# Antibody Fv variants against a Sel1 repeat protein from *Eubacterium cellulosolvens*

Target sequence: MQARLNFFDQLKSQGVKVEVPKSEKFDLIDKAARGDVEAAFLLAEGYAKGTRDCEKSPEKARKWAGYAAKRGNEDAQRLLLSLGKGKSHRGR

Starting Fv, numbered sequentially along each chain: VH: QVQLVQSGAEVKKPGSSVKVSCKASGGDFDLYRFGWVRQAPGQGLEWVGSVLPYSGSTNYARKFQGRVTITADKSSNIAYMELTSLRFEDTAVYYCARGYGSLEDDSSPFFYPAMDVWGQGTTVTVSS VL: QSALTQPPSASGSPGQSVTISCTGTYNDIDLFDYVSWYQQHAGKVPKLMIFEASKRPSGVPDRFSGSKSGNTASLTVSGLQAEDEADYYCSSIAEDTGKWVFGGGTKLTVL

Co-folded model of the target and the binder:
Amino acid sequence: MQARLNFFDQLKSQGVKVEVPKSEKFDLIDKAARGDVEAAFLLAEGYAKGTRDCEKSPEKARKWAGYAAKRGNEDAQRLLLSLGKGKSHRGR
Amino acid sequence: QVQLVQSGAEVKKPGSSVKVSCKASGGDFDLYRFGWVRQAPGQGLEWVGSVLPYSGSTNYARKFQGRVTITADKSSNIAYMELTSLRFEDTAVYYCARGYGSLEDDSSPFFYPAMDVWGQGTTVTVSS
Amino acid sequence: QSALTQPPSASGSPGQSVTISCTGTYNDIDLFDYVSWYQQHAGKVPKLMIFEASKRPSGVPDRFSGSKSGNTASLTVSGLQAEDEADYYCSSIAEDTGKWVFGGGTKLTVL
């Protein structure tokens, strides 16, 4: 069990309320959770490129693009194919 | 360790309004979704609506659209549900609940409001 | 009228297994990737038993298990005990609207 607290966790343990800054990533997650398929695609693109306050993560990009692609977003379908090309030819 | 403590029971007349509070203590508030679920006597669980304190965004069950207002006060860690134009069928126990995932839990496509922490419930009785 | 259909009742004898179903109306939406199950004893607040279709919160015995197939999610209670007698609700989120839904509930009786 790791126990290293970041600065905000240490302030919380001392009872100080820490305000969360506005984030394009968080705004997109909120919209996608309310059914906005385009927001899910934009989030996937953010993870693919490391933009929109997202850490660059092909794994998260695939998950979010997969969700949007299943719901008919064509940009997500293209993104998903580009993220998976080198992987799919080696048995998954 | 988060606890949700709700305001006390209310007896209301038809046509009036009720505002129920839900204070979160011992845990995070701003990045978690809070839902309101009611249960009429002898009946099942019914979702009323939700709020995300971070943005103030809400979502309401279609049945309550126009009569419910759900808010959150980030400075005090209190969520509120106000239901107006009360009817006899609004008699129920009203629960608040916190979703298990926060906006920081981005390992799945969405954070989802499986409600892992529940308030004790607030009985609202609508009687003439 | 619920978008998630549960049987109104289920029963089993101590030591047996019981499965409660939760059926939706759509088969291509990931509605059931996010299904949760709640136990409610009479007069008590609901308790989360399963989330994300098959995950158990800490403190929930492993005789409670969740699964999904197609448009149906299932809660299985194995090694049935008297204290398992309760109402059980499935719930999910309608991903196209972000609205939460509950099944109608199943009263589980231990014979």

All structures and binding effects described here are computed predictions, not measurements.

## The light-chain edge and the periphery of the site

The first mutant carried light-chain D30S, replacing a CDR-L1 aspartate that formed a salt bridge with target Lys70. This sequence was predicted to bind about as tightly as the starting design, which remained the running best. Ser30 made no lasting contact with the target. The bridge therefore seemed to contribute little, as is common for ion pairs exposed to water.

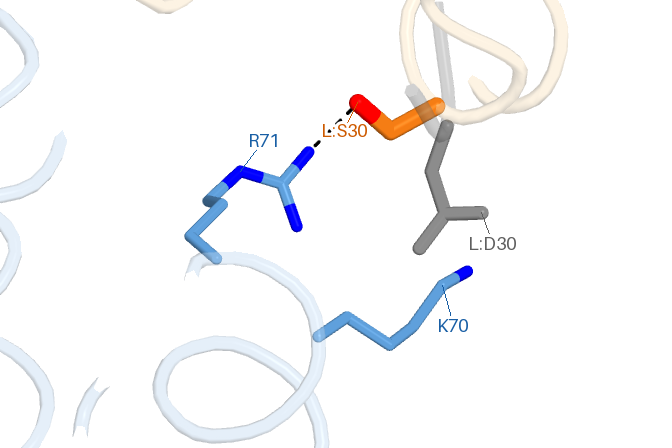
Light-chain D30S beside target Lys70 and Arg71, with the old side chain in gray, the new one in orange and target residues in blue. The close-ups each come from a single predicted structure, whose polar contacts are dashed; some don't hold up in repeat predictions, and the text doesn't count them.

The next mutant combined heavy-chain D28N/G99D with light-chain I29V. Heavy-chain Asp28 had grazed target Lys12, Gly99 had no stable contact, and light-chain Ile29 had brushed target Arg71. The computed verdict was improved binding, and all three replacements entered the running best. Asn28 lay lightly against target Lys12 and Val20, while Asp99 and Val29 did not engage the target. Elsewhere, heavy-chain Tyr54 gained packing against target Asp27. The benefit may have arisen indirectly through loop conformation, and it could not be assigned to any one replacement.

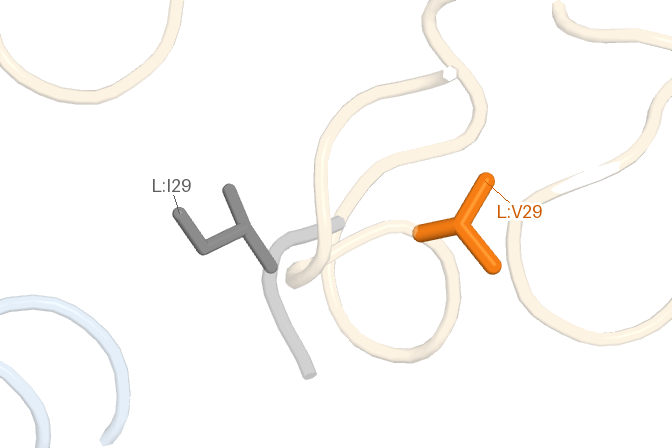
Light-chain I29V, with the old binder laid onto the new pose and no target residue close enough to be drawn.

Heavy-chain Y100L replaced a CDR-H3 tyrosine that had no persistent contact with the target. The prediction showed essentially no change from the running best, and the replacement was not kept. Leu100 likewise stayed off the target. Light-chain Asp96 gained packing against target Arg71, while heavy-chain Asp106 lost its salt bridge to target Lys25 and light-chain Phe32 lost contact with target Trp64. The aromatic ring at position 100 appeared dispensable.

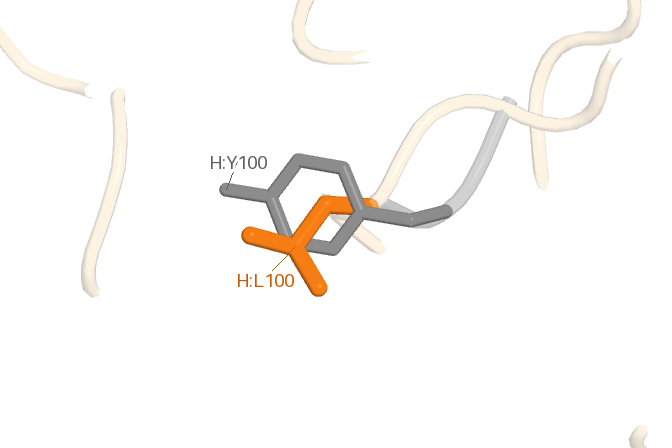
Heavy-chain Y100L, with no target residue close enough to be drawn.

Light-chain A53V enlarged a CDR-L2 residue that also lay away from the target. It weakened the predicted interaction and was dropped. Val53 made no contact either, but the pose moved. The salt bridges from heavy-chain Asp106 to target Lys25 and from light-chain Asp28 to target Arg71 were lost, as was the contact of light-chain Phe32 with target Lys63. The branched side chain may have disturbed the neighboring loops.

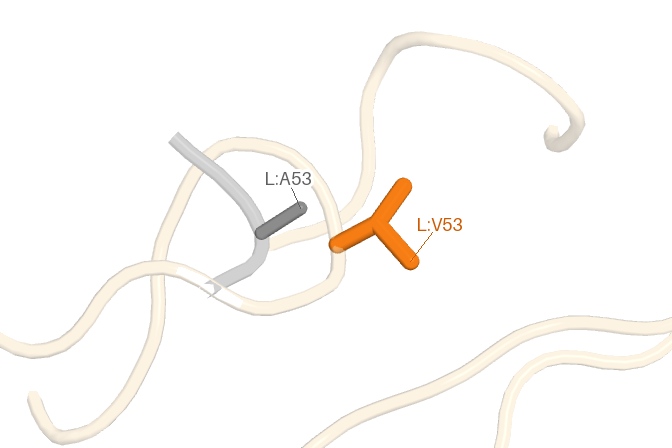
Light-chain A53V, with no target residue near enough to be shown.

Heavy-chain F29Q replaced a CDR-H1 phenylalanine that only skimmed target Lys17. The modeled interface became weaker, so Phe29 stayed. Gln29 had no lasting contact. New contacts appeared, including a hydrogen bond from heavy-chain Asn28 to the target Val18 backbone, but heavy-chain Tyr54 lost its packing on target Asp27 and light-chain Phe32 left target Lys63 and Trp64. A phenylalanine here commonly points inward and supports CDR-H1, a role that polar glutamine would probably fill poorly.

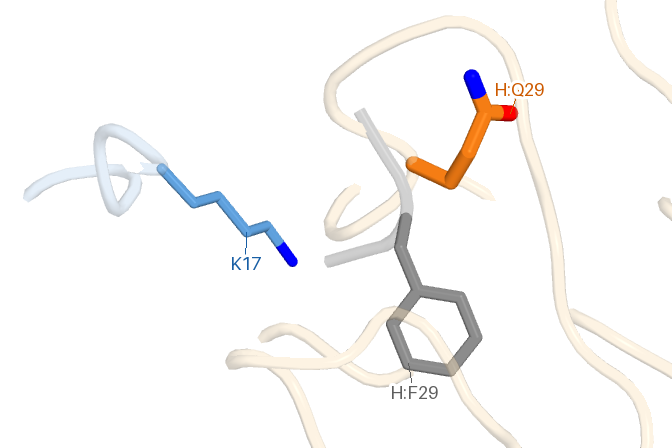
Heavy-chain F29Q near target Lys17.

## CDR-H2, CDR-H3 and the helical face of the target

Heavy-chain S57Y replaced a CDR-H2 serine that hydrogen-bonded to target Asp30 and Arg34 and also lay against Arg34. The sequence was predicted to bind more loosely than the running best and was set aside. Tyr57 still rested on Arg34, but the hydrogen bonds were gone and the pose shifted. Its hydroxyl sits much farther from the backbone than that of serine, and probably could not serve the same partners.

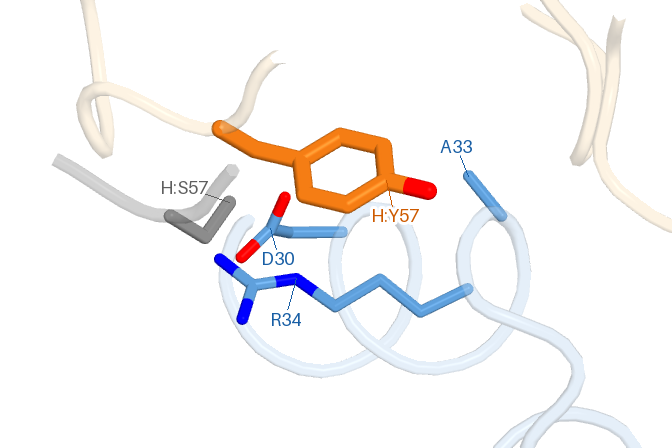
Heavy-chain S57Y with target Asp30, Ala33 and Arg34.

Heavy-chain Y100L/E104L was then combined with light-chain A53V. Of the original residues, only Glu104 reached the target, with a glancing contact at Phe26. Predicted binding worsened, and none of the replacements was retained. Leu104 packed against target Leu5, Asp9 and Phe26, while Leu100 and Val53 remained out of contact. In the altered pose, heavy-chain Asp30 exchanged its salt bridge with target Lys17 for one with Lys12, and heavy-chain Lys74 lost its backbone hydrogen bond to Lys17. Because A53V had been unfavorable alone, the decline could not be blamed on Leu104.

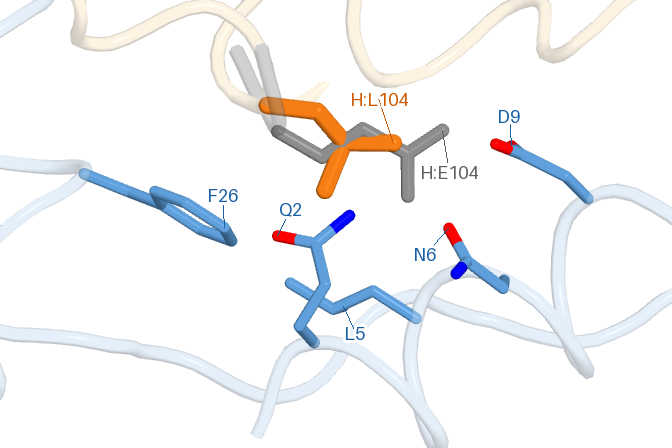
Heavy-chain E104L with target Gln2, Leu5, Asn6, Asp9 and Phe26.

Heavy-chain L31P/S57T/F111Q altered all three heavy-chain CDRs. Leu31 had rested on target Val20, Ser57 had bonded to target Asp30 and Arg34, and Phe111 had filled a patch formed by target Ala32, Ala33, Trp64 and Tyr67. The prediction was a large regression from the running best, and the mutant was discarded. It could not be placed reliably on the target, so its contacts were unknown. Proline may have distorted CDR-H1, and glutamine would poorly match the nonpolar patch, but the effects were not separated.

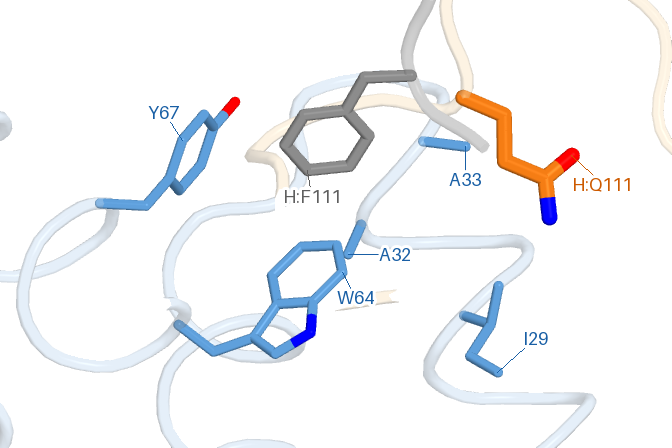
Heavy-chain F111Q, laid onto the earlier design's pose, with target Ile29, Ala32, Ala33, Trp64 and Tyr67.

Heavy-chain E104V was paired with light-chain D28Y/F32Q. Glu104 had grazed target Phe26, Asp28 had formed a salt bridge with target Arg71, and Phe32 had lain against target Lys63 and Trp64. The combination greatly weakened the predicted interaction and was not carried forward. Tyr28 and Gln32 both lost touch with the target. The pose changed, with Val104 meeting target Asn6, Phe8 and Phe26, and heavy-chain Tyr100 reaching target Met1 and Gln2. These contacts near the target's N terminus apparently did not offset the losses, although no single replacement could be held responsible.

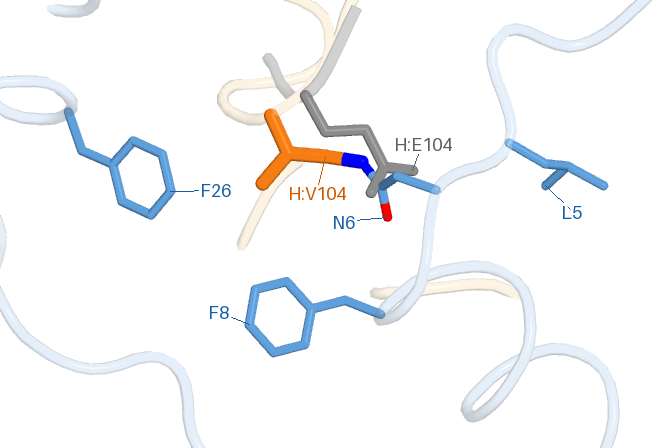
Heavy-chain E104V with target Leu5, Asn6, Phe8 and Phe26.

Heavy-chain S57Q returned to the serine that bonded to target Asp30 and Arg34. The interface was computed to become weaker, and Ser57 was kept. Gln57 lay against both residues but hydrogen-bonded to neither, and light-chain Phe32 lost its contacts with target Lys63 and Trp64. Together with the tyrosine mutant, this suggested that polarity was not enough and that the site favored a hydroxyl close to the backbone.

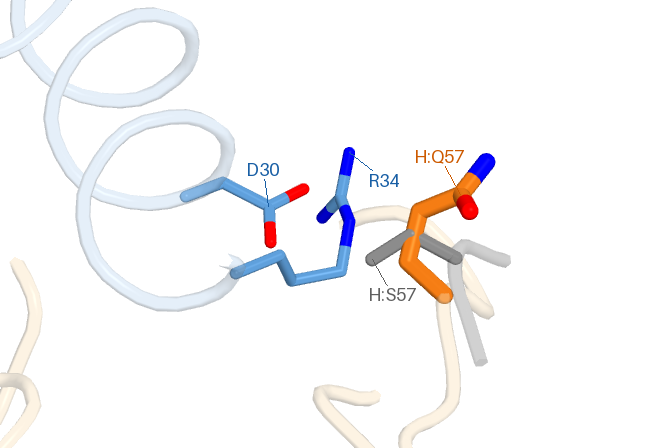
Heavy-chain S57Q with target Asp30 and Arg34.

Heavy-chain Y54F removed the hydroxyl from a CDR-H2 tyrosine that packed against target Val20, Lys22, Phe26 and Asp27 and hydrogen-bonded to Asp27 and the Ser23 backbone. This sequence was predicted to bind far more loosely, and Tyr54 was retained. Phe54 preserved the packing but not the hydrogen bonds. The pose shifted and CDR-H3 found some new partners, but heavy-chain Phe110 left target Ile29 and heavy-chain Phe111 left target Ala32 and Trp64. The hydroxyl probably fixed the binder's position, since hydrogen bonds are far more directional than ring packing.

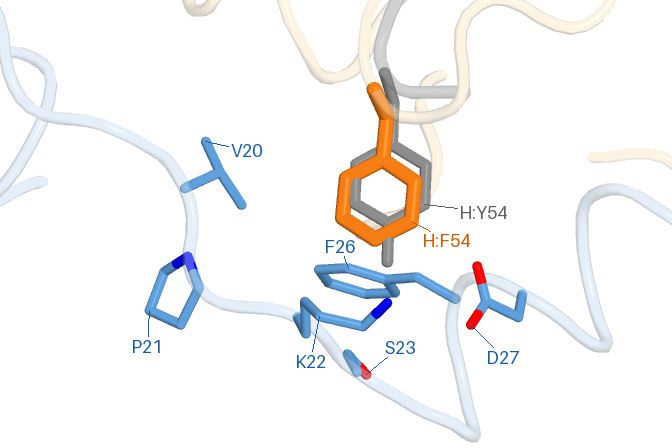
Heavy-chain Y54F with target Val20, Pro21, Lys22, Ser23, Phe26 and Asp27.

Heavy-chain F110V shortened a CDR-H3 residue that covered target Ile29 and Ala33. Modeled binding worsened greatly, and the replacement was rejected. Val110 reached only Ile29, the pose moved, and light-chain Phe32 came away from target Lys63 and Trp64. A salt bridge gained between heavy-chain Arg33 and target Asp30 did not compensate. Valine was probably too small to span this nonpolar surface.

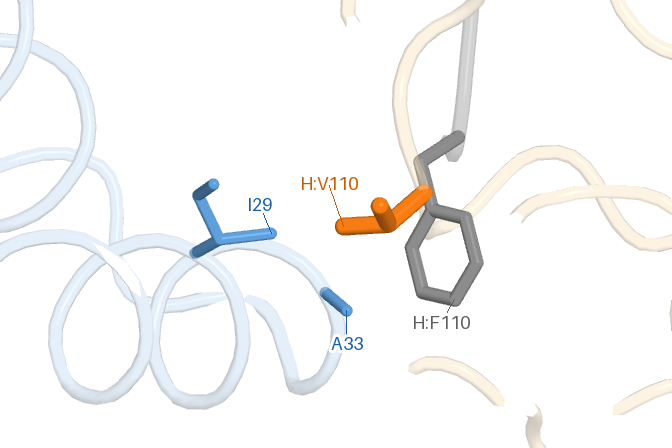
Heavy-chain F110V with target Ile29 and Ala33.

## The surfaces around target Arg71 and Phe26

Light-chain D96Y replaced a CDR-L3 aspartate that formed a salt bridge with target Arg71. The prediction was an improvement on the running best, and the replacement was carried forward. Tyr96 packed against Arg71, although light-chain Phe32 lost its contacts with target Lys63 and Trp64. An aromatic ring can lie along an arginine side chain and interact with its positive charge at a lower desolvation cost than a carboxylate, which may explain the gain.

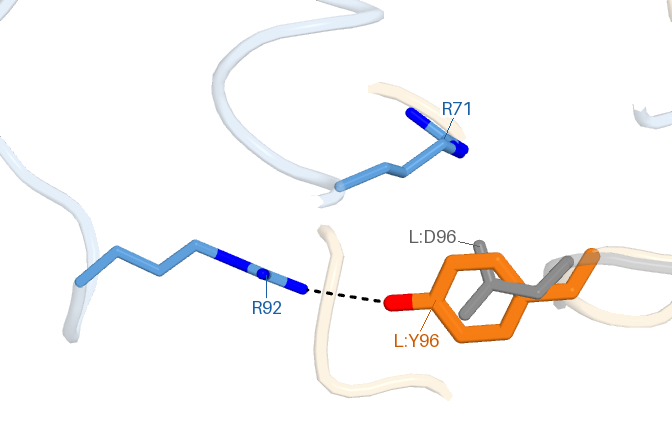
Light-chain D96Y with target Arg71 and Arg92.

Heavy-chain E104L was next combined with light-chain A53V/Y96D. Glu104 had brushed target Phe26, Ala53 had no contact, and Tyr96 had rested on target Arg71. The mutant weakened the predicted interaction, leaving the running best unchanged. Leu104 packed against Phe26, Val53 stayed clear of the target, and Asp96 only grazed Arg71. Both light-chain replacements ran against earlier single-site results, so the effect of Leu104 again remained unresolved.

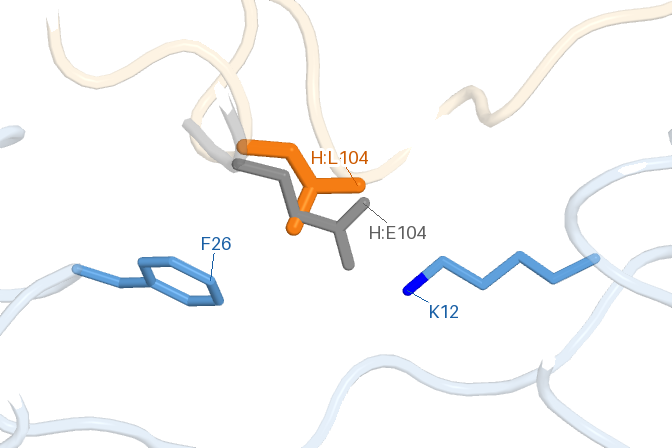
Heavy-chain E104L with target Lys12 and Phe26.

Heavy-chain D30Y/L103Y was joined by light-chain N27I. Heavy-chain Asp30 had formed a salt bridge with target Lys17 and touched Val20, Leu103 had packed against target Phe26 and Ile29, and light-chain Asn27 had no stable contact. The modeled interface became much weaker, and none of the three was kept. Tyr30 retained only the Val20 contact, and Ile27 made none. Tyr103 kept the leucine's partners and added packing and a hydrogen bond with target Asp30. The pose shifted, and heavy-chain Lys74 and Asn77 lost their hydrogen bonds to target Lys17. Release of that lysine was a plausible cause, but crowding by Tyr103 or an indirect effect of Ile27 could not be excluded.

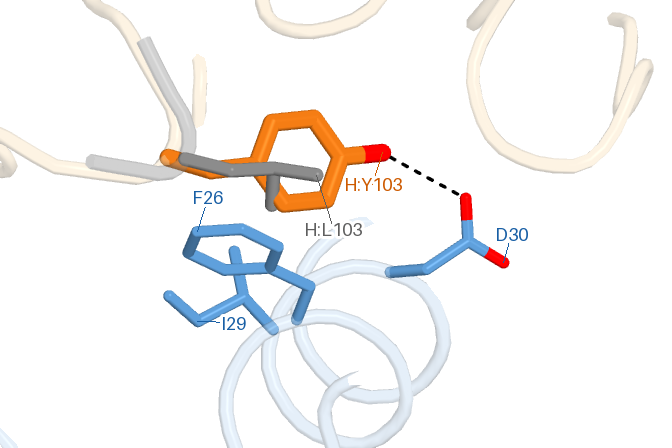
Heavy-chain L103Y with target Phe26, Ile29 and Asp30.

Heavy-chain L103A truncated the leucine that lay against target Phe26 and Ile29. The sequence was predicted to bind far more loosely, and Leu103 stayed. Ala103 made only marginal contact with either residue. Heavy-chain Leu31 and Glu104 gained packing on Phe26, but apparently could not replace the nonpolar surface that leucine had buried.

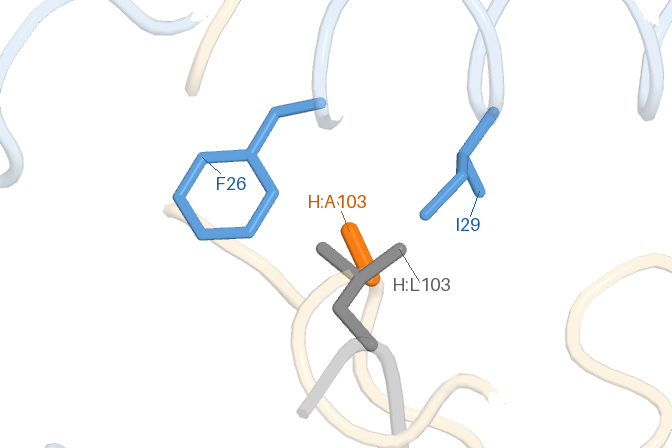
Heavy-chain L103A with target Phe26 and Ile29.

## The complex and the preferences of the target

The best design overall carried heavy-chain D28N/G99D and light-chain I29V/D96Y. It was predicted to bind far better than the starting Fv, with moderate confidence in the modeled interface.

Final sequence: VH: QVQLVQSGAEVKKPGSSVKVSCKASGGNFDLYRFGWVRQAPGQGLEWVGSVLPYSGSTNYARKFQGRVTITADKSSNIAYMELTSLRFEDTAVYYCARDYGSLEDDSSPFFYPAMDVWGQGTTVTVSS VL: QSALTQPPSASGSPGQSVTISCTGTYNDVDLFDYVSWYQQHAGKVPKLMIFEASKRPSGVPDRFSGSKSGNTASLTVSGLQAEDEADYYCSSIAEYTGKWVFGGGTKLTVL

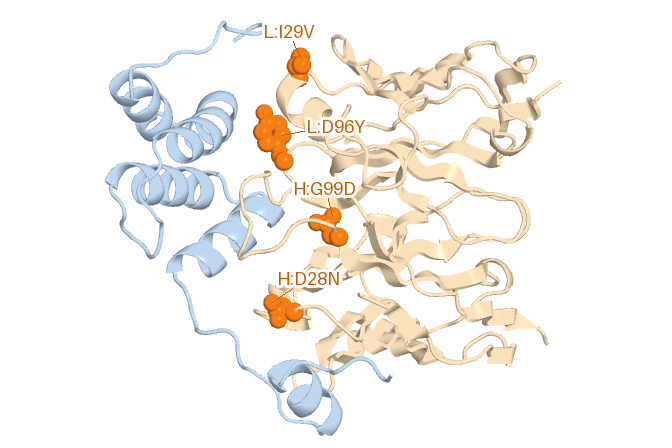
The whole final complex, with the target in pale blue, the binder in pale orange and side chains that differ from the start as orange spheres.

The predictions favored large nonpolar side chains on the target's helical face, with heavy-chain Leu103 against target Phe26 and Ile29 and heavy-chain Phe110 across target Ile29 and Ala33. Heavy-chain Phe111 covered the adjoining patch around target Trp64 and Tyr67, though it was never replaced alone. Beside this core, they favored precisely placed hydroxyls: tyrosine at heavy-chain 54 for target Asp27 and the Ser23 backbone, and serine at heavy-chain 57 for target Asp30 and Arg34.

At the edges, target Arg71 was better served by tyrosine than by aspartate at light-chain 96, and the salt bridge to target Lys70 appeared optional. The best design also held target Lys17 with heavy-chain Asp30, Lys74 and Asn77, and target Lys25, Tyr47 and Lys60 with heavy-chain Asp106, although none of these binder residues was tested individually.

The predictions argued against shrinking heavy-chain 103 or 110, removing the hydroxyl at heavy-chain 54, or lengthening heavy-chain 57. They also favored preserving heavy-chain Phe29 and light-chain Ala53, which had little or no target contact but probably supported the loops. Extra hydrophobic contact at heavy-chain 104 showed no benefit in the combinations tried.